Q: A phenylalanine stands out among the polar residues of a loop on this target, an ankyrin repeat-containing protein from Nostocales.

The target sequence is: MRENQNREQELYDAVVKLDVDAVKELTSDTFNLKHWSFKEWHELLCDSLNPLEKAIQMGNLNIVEILLQTPVGYQNSKKEFILDGIVFASFCGNKKILEALMNYFEGKIDNTYNIIESSLYSASEGGNVEIAKIFIEMKAQLNSFGESGKPLMIAAEKGHIDVVRLLVESGANVDKIEPRYDLDDSAVRLAVINEHWDIVEYLISFIKNSTDKRYAKRNLARIKDKLP

The starting nanobody is: QVQLVESGGGLAKPGGSLRLSCVATGTISGKGDMGWYRQAPGKDRELVAEITVDRDINYADSVKGRFTISRDDAKNAVYLQMSDLKSEDTAVYYCNIRFQWYLVRGRLIEEYWGQGTRVTVSS

Structure prediction before any mutation:
């Protein structure tokens, strides 16, 4: 375990330095890349990345492709490693890398692990409207339960009006209330809380829930003299 | 929202058979691992059988060779064929589905449970 952590850190450092020869050498034998599970992520800070995630964040397609070709499986299956990469690339907004990862599946992603919905959620969180369109065209469920099924709420929370417009135009339910977070959480309430007034203004005409509509109008009226 | 509906429970004699069914309804966008658990009076809930999305099967030792789990992904259903029933099989049987979600911060497991169906094995 300690020896594997040292090798992962060396690979991470090589990726950061764009040291292609070191990346090739470090991945040339039976080397297991450590995946951050949801449990381990709770114990680590949110900004910890594995070497593939770092290569994706940096936008280096060559290093990503080398990591995809490593002869050794990861702690999870190689399929699951690539699925993690697709979700992260969708968040980062790197369409070229996303396409490279999806080409591993010859353009036919099996939705066994809700990857289409997870990727739409991540694109919505990152504000990546072109990538969000890809997954909507792949028939992502827009109003599914769970974190990955609420792209409108996360886009509204993060202030991504172009994604909000796309989702509403594609049939996302503006009036959806999510009880897992709070009895009153909705896209417009998250937009108000995070002061995304362009999104609040956009959503008002689509809201049918009278309580949410009144809440949105009241908050807009309160701050209108302060808007540019 | 996902709702699990179990059926097929009831009374059986020792050596008899029952077939439990569980159908998932609601908006389901992917596949999950499916399983059956049971809870006898005064005992903890225990795994009976599980079938993964890759169709790997795991049985509790107490039911191996007597119970068979299967799934029908087109119907979002899981089944438990119980044969050679014994009095110790008396319990409330619960259907379970676990979905894995890929998130930027890692993975999330979401579990859904049925209301349970009672199986009573008595002479």
């Amino acid at each position: 375990m300690r020896e594997n952590q040292n090798r992962e850190q060396e690979l991470y450092d090589a990726v950061v330095k764009l040291d292609v020869d070191a990346v090739k050498e470090l991945t040339s034998d039976t080397f297991n890349l450590k995946h951050w599970s949801f449990k381990e992520w709770h114990e680590l800070l949110c900004d910890s990345l594995n070497p593939l995630e770092k290569a994706i964040q940096m936008g280096n397609l060559n290093i990503v492709e080398i990591l995809l070709q490593t002869p050794v499986g990861y702690q999870n299956s190689k399929k699951e490693f690539i699925l993690d990469g697709i979700v992260f690339a969708s968040f980062c907004g790197n369409k070229k890398i996303l396409e490279a990862l999806m080409n591993y599946f010859e353009g036919k992603i099996d939705n066994t692990y809700n990857i289409i919905e997870s990727s739409l959620y991540s694109a919505s969180e990152g504000g990546n409207v072109e990538i969000a369109k890809i997954f909507i065209e792949m028939k992502a469920q827009l109003n599914s339960f769970g974190e990955s099924g609420k792209p409108l709420m996360i886009a509204a929370e993060k202030g991504h009006i172009d994604v909000v417009r796309l989702l509403v135009e594609s049939g996302a339910n503006v009036d959806k209330i999510e009880p897992r977070y709070d009895l009153d959480d909705s896209a417009v309430r998250l937009a108000v809380i995070n002061e995304h007034w362009d999104i609040v203004e956009y959503l008002i005409s689509f809201i049918k829930n009278s309580t949410d509509k009144r809440y949105a109008k009241r908050n807009l009226a309160r701050i209108k003299d302060k808007l540019p | 929202q996902v709702q699990l509906v179990e059926s097929g429970g009831g009374l059986a004699k020792p050596g008899g058979s029952l077939r439990l069914s569980c159908v998932a309804t609601g908006t389901i966008s992917g596949k999950g691992d499916m399983g059956w658990y049971r809870q006898a009076p005064g005992k903890d809930r225990e795994l009976v059988a599980e079938i993964t999305v890759d169709r790997d099967i795991n049985y509790a030792d107490s039911v191996k060779g007597r119970f068979t789990i299967s799934r029908d992904d087109a119907k979002n259903a899981v089944y438990l064929q119980m044969s050679d029933l014994k009095s110790e099989d008396t319990a409330v049987y619960y259907c379970n589905i676990r979905f894995q979600w890929y998130l930027v911060r890692g993975r999330l497991i979401e579990e859904y449970w049925g209301q349970g169906t009672r199986v009573t094995v008595s002479s």

How do they meet?

A: That residue, target Phe145, touches binder Val2 and Trp101. The binder's CDR3 loop also covers target Tyr113 and Asn114 and reaches the neighbouring helices. All structures and outcomes here come from computation, with no affinity measured.

Q: What happens with p.Phe99Leu, p.Gln100Lys and p.Trp101Tyr in CDR3?

A: Phe99 grazes target Asn114. Gln100 rests against target Tyr113 and has a backbone hydrogen bond to Asn114, while Trp101 contacts target Asn114, Phe145 and Ser148. Predicted affinity decreases, so the starting design remains the parent. No reliable pose emerges to show which substitution is responsible.

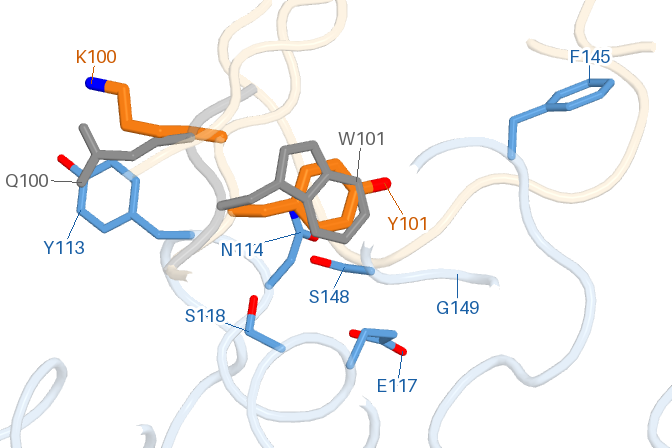
Binder p.Trp101Tyr and p.Gln100Lys appear with old side chains gray and new ones orange, near target Tyr113, Asn114 and Phe145 in blue. In every panel, a dashed line is a polar contact in that particular model; some don't hold up in repeat predictions, and the text doesn't count them.

Q: And p.Lys31Ala, p.Gln100Asp and p.Arg107Leu?

A: Lys31, in CDR1, brushes target Asn111 and Asn114. Gln100 meets target Tyr113 and Asn114, and CDR3's Arg107 forms salt bridges with target Glu80 and Asp84. Computed binding goes down. The variant's placement is uncertain, but leucine cannot form salt bridges, which may contribute.

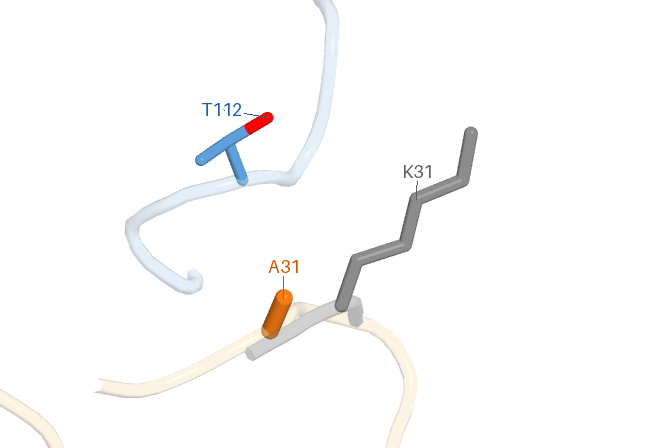
Binder p.Lys31Ala is shown beside target Thr112.

Q: What about p.Gln100Arg with p.Leu108Ile?

A: Within CDR3, Gln100 lies against target Tyr113 and Asn114, and Leu108 against target Glu147. The modelled interaction gets weaker. Arginine's bulk or isoleucine's branching might fit poorly, though there is no dependable structure to check.

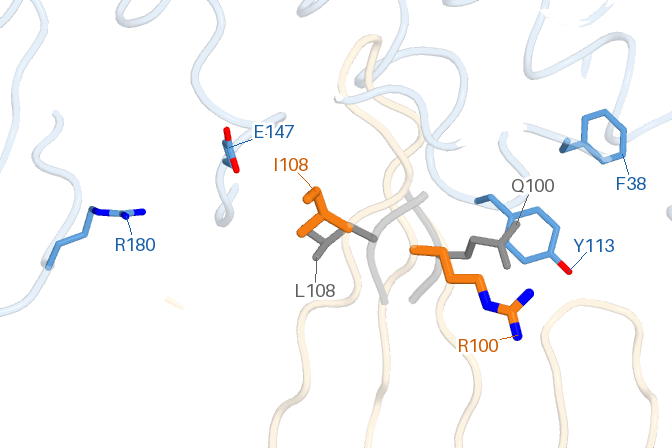
Binder p.Gln100Arg and p.Leu108Ile are drawn with target Phe38, Tyr113, Glu147 and Arg180.

Q: How do p.Ser29Leu, p.Lys31Phe and p.Arg107Pro fare?

A: In CDR1, Ser29 touches target Glu117 and Gln141, and Lys31 skims target Asn111 and Asn114. Arg107 pairs with target Glu80 and Asp84. Predicted binding is reduced. The new contacts are unresolved; proline removes a charge and restricts the backbone, either of which could hurt.

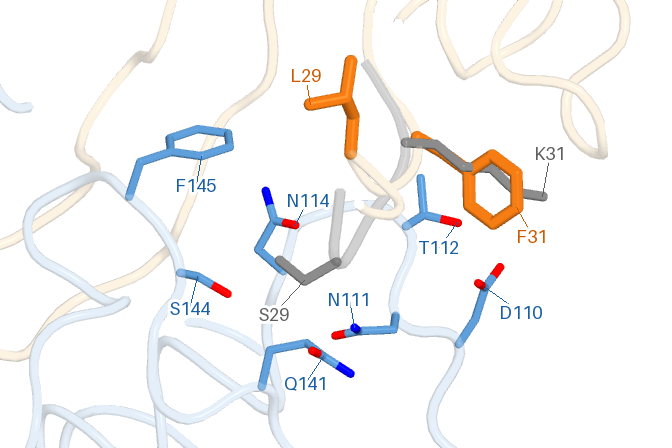
Binder p.Ser29Leu and p.Lys31Phe are overlaid on the parent's pose near target Asn111, Asn114 and Gln141.

Q: And p.Lys31Ile with p.Arg55Gly?

A: Lys31 has only glancing contact with target Asn111 and Asn114, and CDR2's Arg55 has no consistent partner. Predicted affinity decreases, and the parent stays. The variant has no clear pose, and these sparse contacts do not explain the loss.

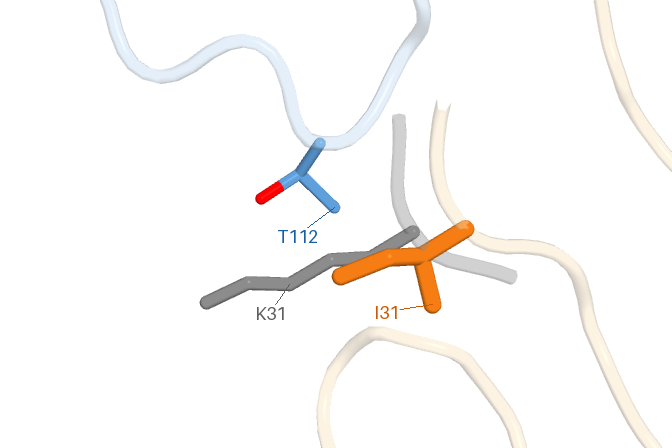
Binder p.Lys31Ile is shown beside target Thr112.

Q: What follows from p.Lys31Tyr, p.Tyr102Ile and p.Leu103Arg?

A: Lys31 brushes the same two asparagines. In CDR3, Tyr102 sits against target Leu83, Asp84, Tyr113 and Ile115, with a backbone hydrogen bond to Ser118, and Leu103 touches target Glu147. Computed binding goes up, and this variant becomes the parent.

Tyr31 gains a backbone hydrogen bond to target Asn114, while binder Gly30 loses its own. Ile102 keeps the bond to target Ser118 and nestles among Leu83, Val87 and Tyr113. Arg103 lies along target Tyr121 and forms a salt bridge with Glu147. A compact hydrophobic residue on a nonpolar patch and a positive charge beside an acid both plausibly help, but neither effect is isolated.

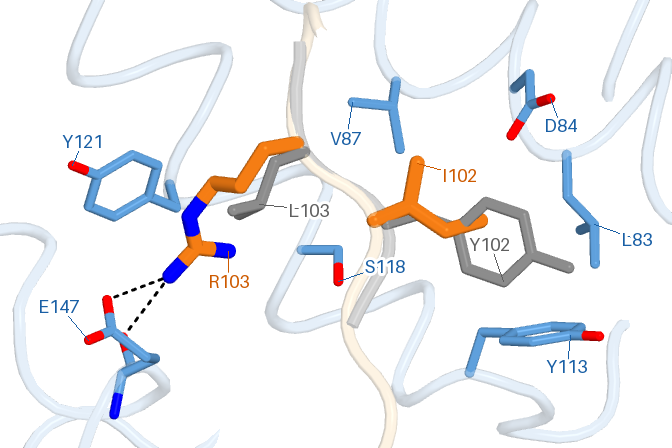
Binder p.Tyr102Ile and p.Leu103Arg are drawn with target Leu83, Val87, Tyr113, Tyr121 and Glu147.

Q: What about p.Ile28Leu, p.Gln100Leu and p.Glu110His?

A: CDR1's Ile28 has a backbone hydrogen bond to target Gln141, and Gln100 still meets target Tyr113 and Asn114. CDR3's Glu110 touches target Gly146, near the like-charged Glu147. Predicted affinity decreases sharply. No trustworthy pose results, but any relief of charge repulsion seems outweighed.

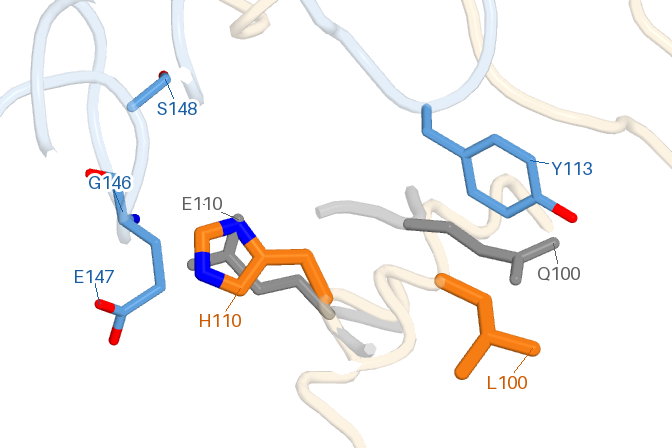
Binder p.Glu110His and p.Gln100Leu are overlaid on the parent's pose near target Tyr113, Gly146 and Glu147.

Q: And p.Trp101Tyr, p.Ile102Tyr and p.Arg103Leu?

A: Trp101 contacts target Asn114, Glu147 and Ser148, Ile102 covers the nonpolar patch, and Arg103 pairs with target Glu147. The modelled interaction gets much weaker. Its geometry is uncertain, though undoing two inherited substitutions, and with them a salt bridge, probably contributes.

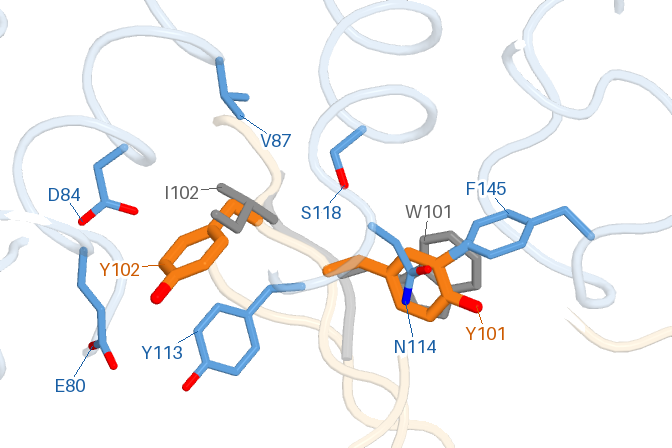
Binder p.Ile102Tyr and p.Trp101Tyr appear with target Asp84, Val87, Tyr113 and Phe145.

Q: How does p.Ile102Gly with p.Glu110Lys compare?

A: Ile102 touches target Leu83, Val87 and Tyr113; Glu110 adjoins target Gly146 and Glu147. Computed binding goes down. The variant cannot be placed reliably, but glycine would presumably leave the nonpolar patch uncovered.

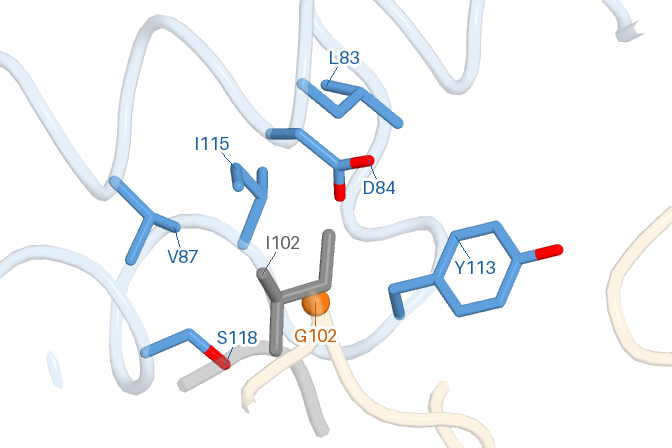
Binder p.Ile102Gly is overlaid on the parent's pose near target Leu83, Val87 and Tyr113.

Q: What happens with p.Asp54Gln, p.Phe99Ile and p.Arg103Leu?

A: CDR2's Asp54 sits near another acid, target Asp110. Phe99 grazes target Asn114, and Arg103 engages target Tyr121 and Glu147. Predicted binding is reduced. No settled pose emerges, but both variants that restore Leu103 lose ground, suggesting that the salt bridge matters.

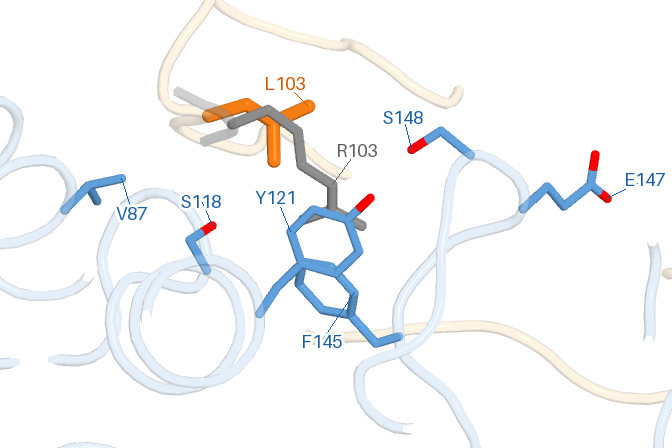
Binder p.Arg103Leu is shown with target Tyr121 and Glu147.

Q: And p.Tyr31Asp with p.Trp101Ser?

A: Tyr31 has its backbone bond to target Asn114, and Trp101 lies against target Asn114, Glu147 and Ser148. The modelled interaction gets weaker, leaving the parent in place. The new contacts are unknown; removing two aromatic side chains may sacrifice packing.

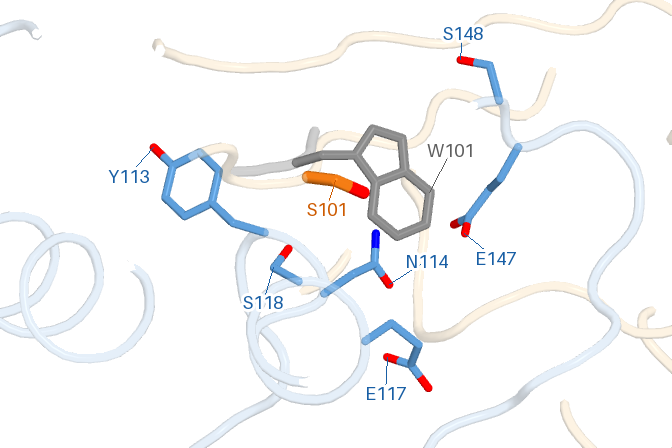
Binder p.Trp101Ser is drawn with target Asn114, Glu147 and Ser148.

Q: What about p.Ile28Thr with p.Trp101Phe?

A: Ile28 has its backbone bond to target Gln141, and Trp101 again contacts target Asn114, Glu147 and Ser148. Predicted affinity increases, and both substitutions carry forward.

Thr28 lightly touches target Gln141 and Phe145. Phe101 keeps target Asn114 and Ser148, while binder Gln1 loses contact with target Phe145. A smaller ring without tyrosine's hydroxyl may suit position 101, although that position never changes alone.

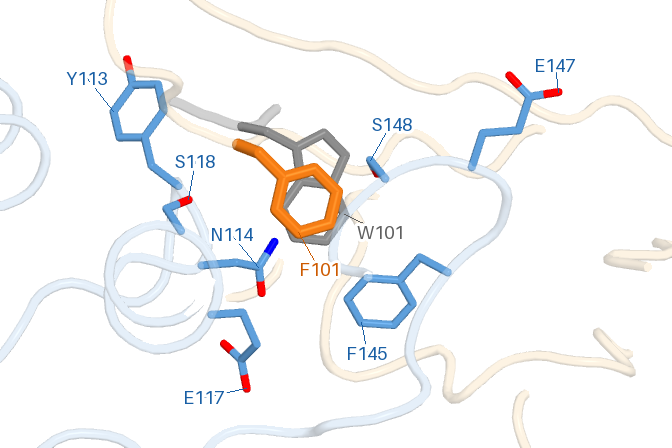
Binder p.Trp101Phe is drawn with target Asn114, Phe145 and Ser148.

Q: And p.Ile109Val?

A: Ile109, in CDR3, makes no lasting contact with the target. Predicted binding is improved, making this the parent. Valine has no steady partner either, so the contacts do not explain the gain.

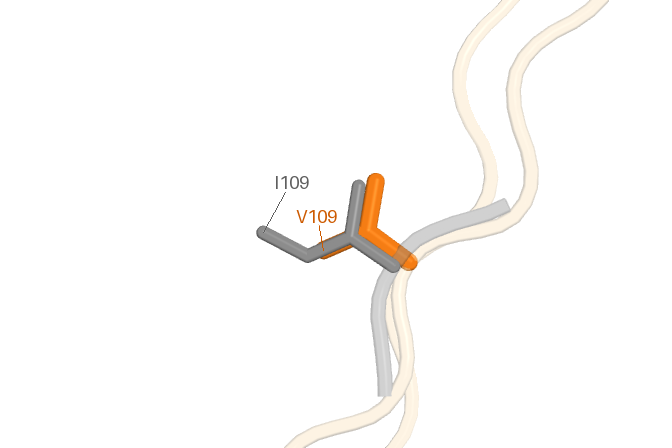
Binder p.Ile109Val is shown with no target residue near enough to draw.

Q: How do p.Gly30Ile and p.Gln100Glu fare?

A: CDR1's Gly30 now lacks a regular partner, while Gln100 meets target Tyr113 and Asn114. Computed binding goes down, so neither substitution is kept.

Ile30 finds no stable contact, and Glu100 retains glutamine's. The pose shifts, with binder Tyr31 trading packing against target Asn114 and Phe145 for Asn111. An extra negative charge may be unwelcome on this acidic surface.

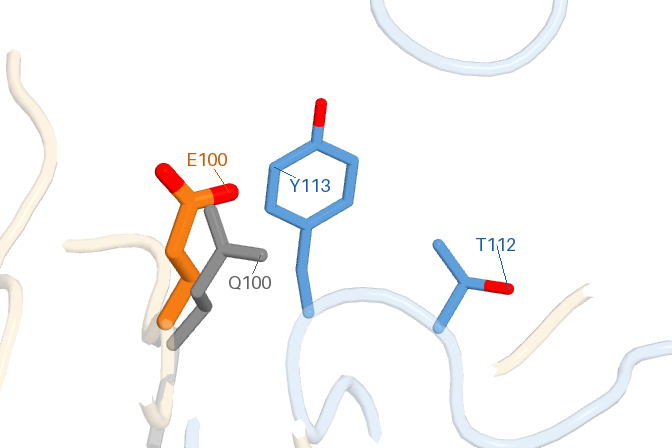
Binder p.Gln100Glu appears beside target Thr112 and Tyr113.

Q: What about p.Gly30Ile, p.Phe99Ile and p.Leu108Asp?

A: Gly30 has no regular partner, Phe99 now rests against target Phe145, and Leu108 skims target Ser148. The modelled interaction gets stronger, and all three are kept.

Ile30 and Ile99 both press against target Phe145. Asp108 forms a salt bridge with target Lys150, despite nearby Glu147. The pose shifts, and binder Val2 and Gly26 gain backbone hydrogen bonds to target Ser144, while binder Tyr31 loses some packing. Hydrophobic cover for the ring and the new charge pair are plausible causes. Both isoleucines also occur in losing variants, so context seems to matter.

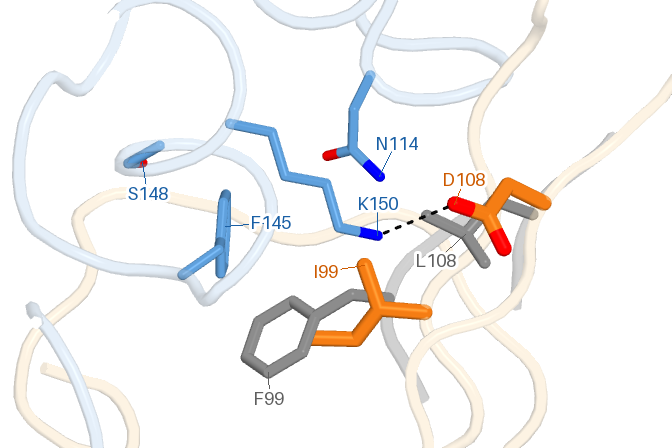
Binder p.Leu108Asp and p.Phe99Ile are drawn with target Asn114, Phe145, Ser148 and Lys150.

Q: Which design is best overall?

A: That variant, whose interface is confidently modelled and whose predicted binding is greatly improved over the start.

Its sequence is: QVQLVESGGGLAKPGGSLRLSCVATGTTSIYGDMGWYRQAPGKDRELVAEITVDRDINYADSVKGRFTISRDDAKNAVYLQMSDLKSEDTAVYYCNIRIQFIRVRGRDVEEYWGQGTRVTVSS

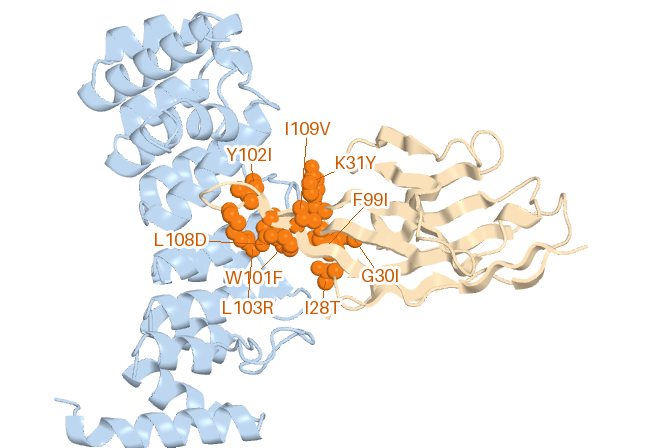
The final complex shows the target in pale blue and the binder in pale orange, with side chains that differ from the start as orange spheres.

Q: What does this target want from a binder?

A: The predictions favor a hydrophobic centre: binder Ile30, Ile99 and Phe101 around target Phe145, Ile102 against target Leu83, Val87 and Tyr113, and Val104 against target Phe88 and Phe91. Around it, they favor matched charges, with binder Arg103, Arg107 and Asp108 pairing with target Glu147, Asp84 and Lys150 respectively. Binder Tyr31 and Gln100 hold target Tyr113 and Asn114, and the small polar residues at binder positions 27 to 29 hydrogen-bond to target Gln141.

They disfavor variants that replace binder Gln100, Arg103, Arg107 or Glu110, put tyrosine or serine at 101, or strip the side chain from 102. Only the preference for Val109 rests on a single substitution; the rest is inferred from combinations and modelled contacts.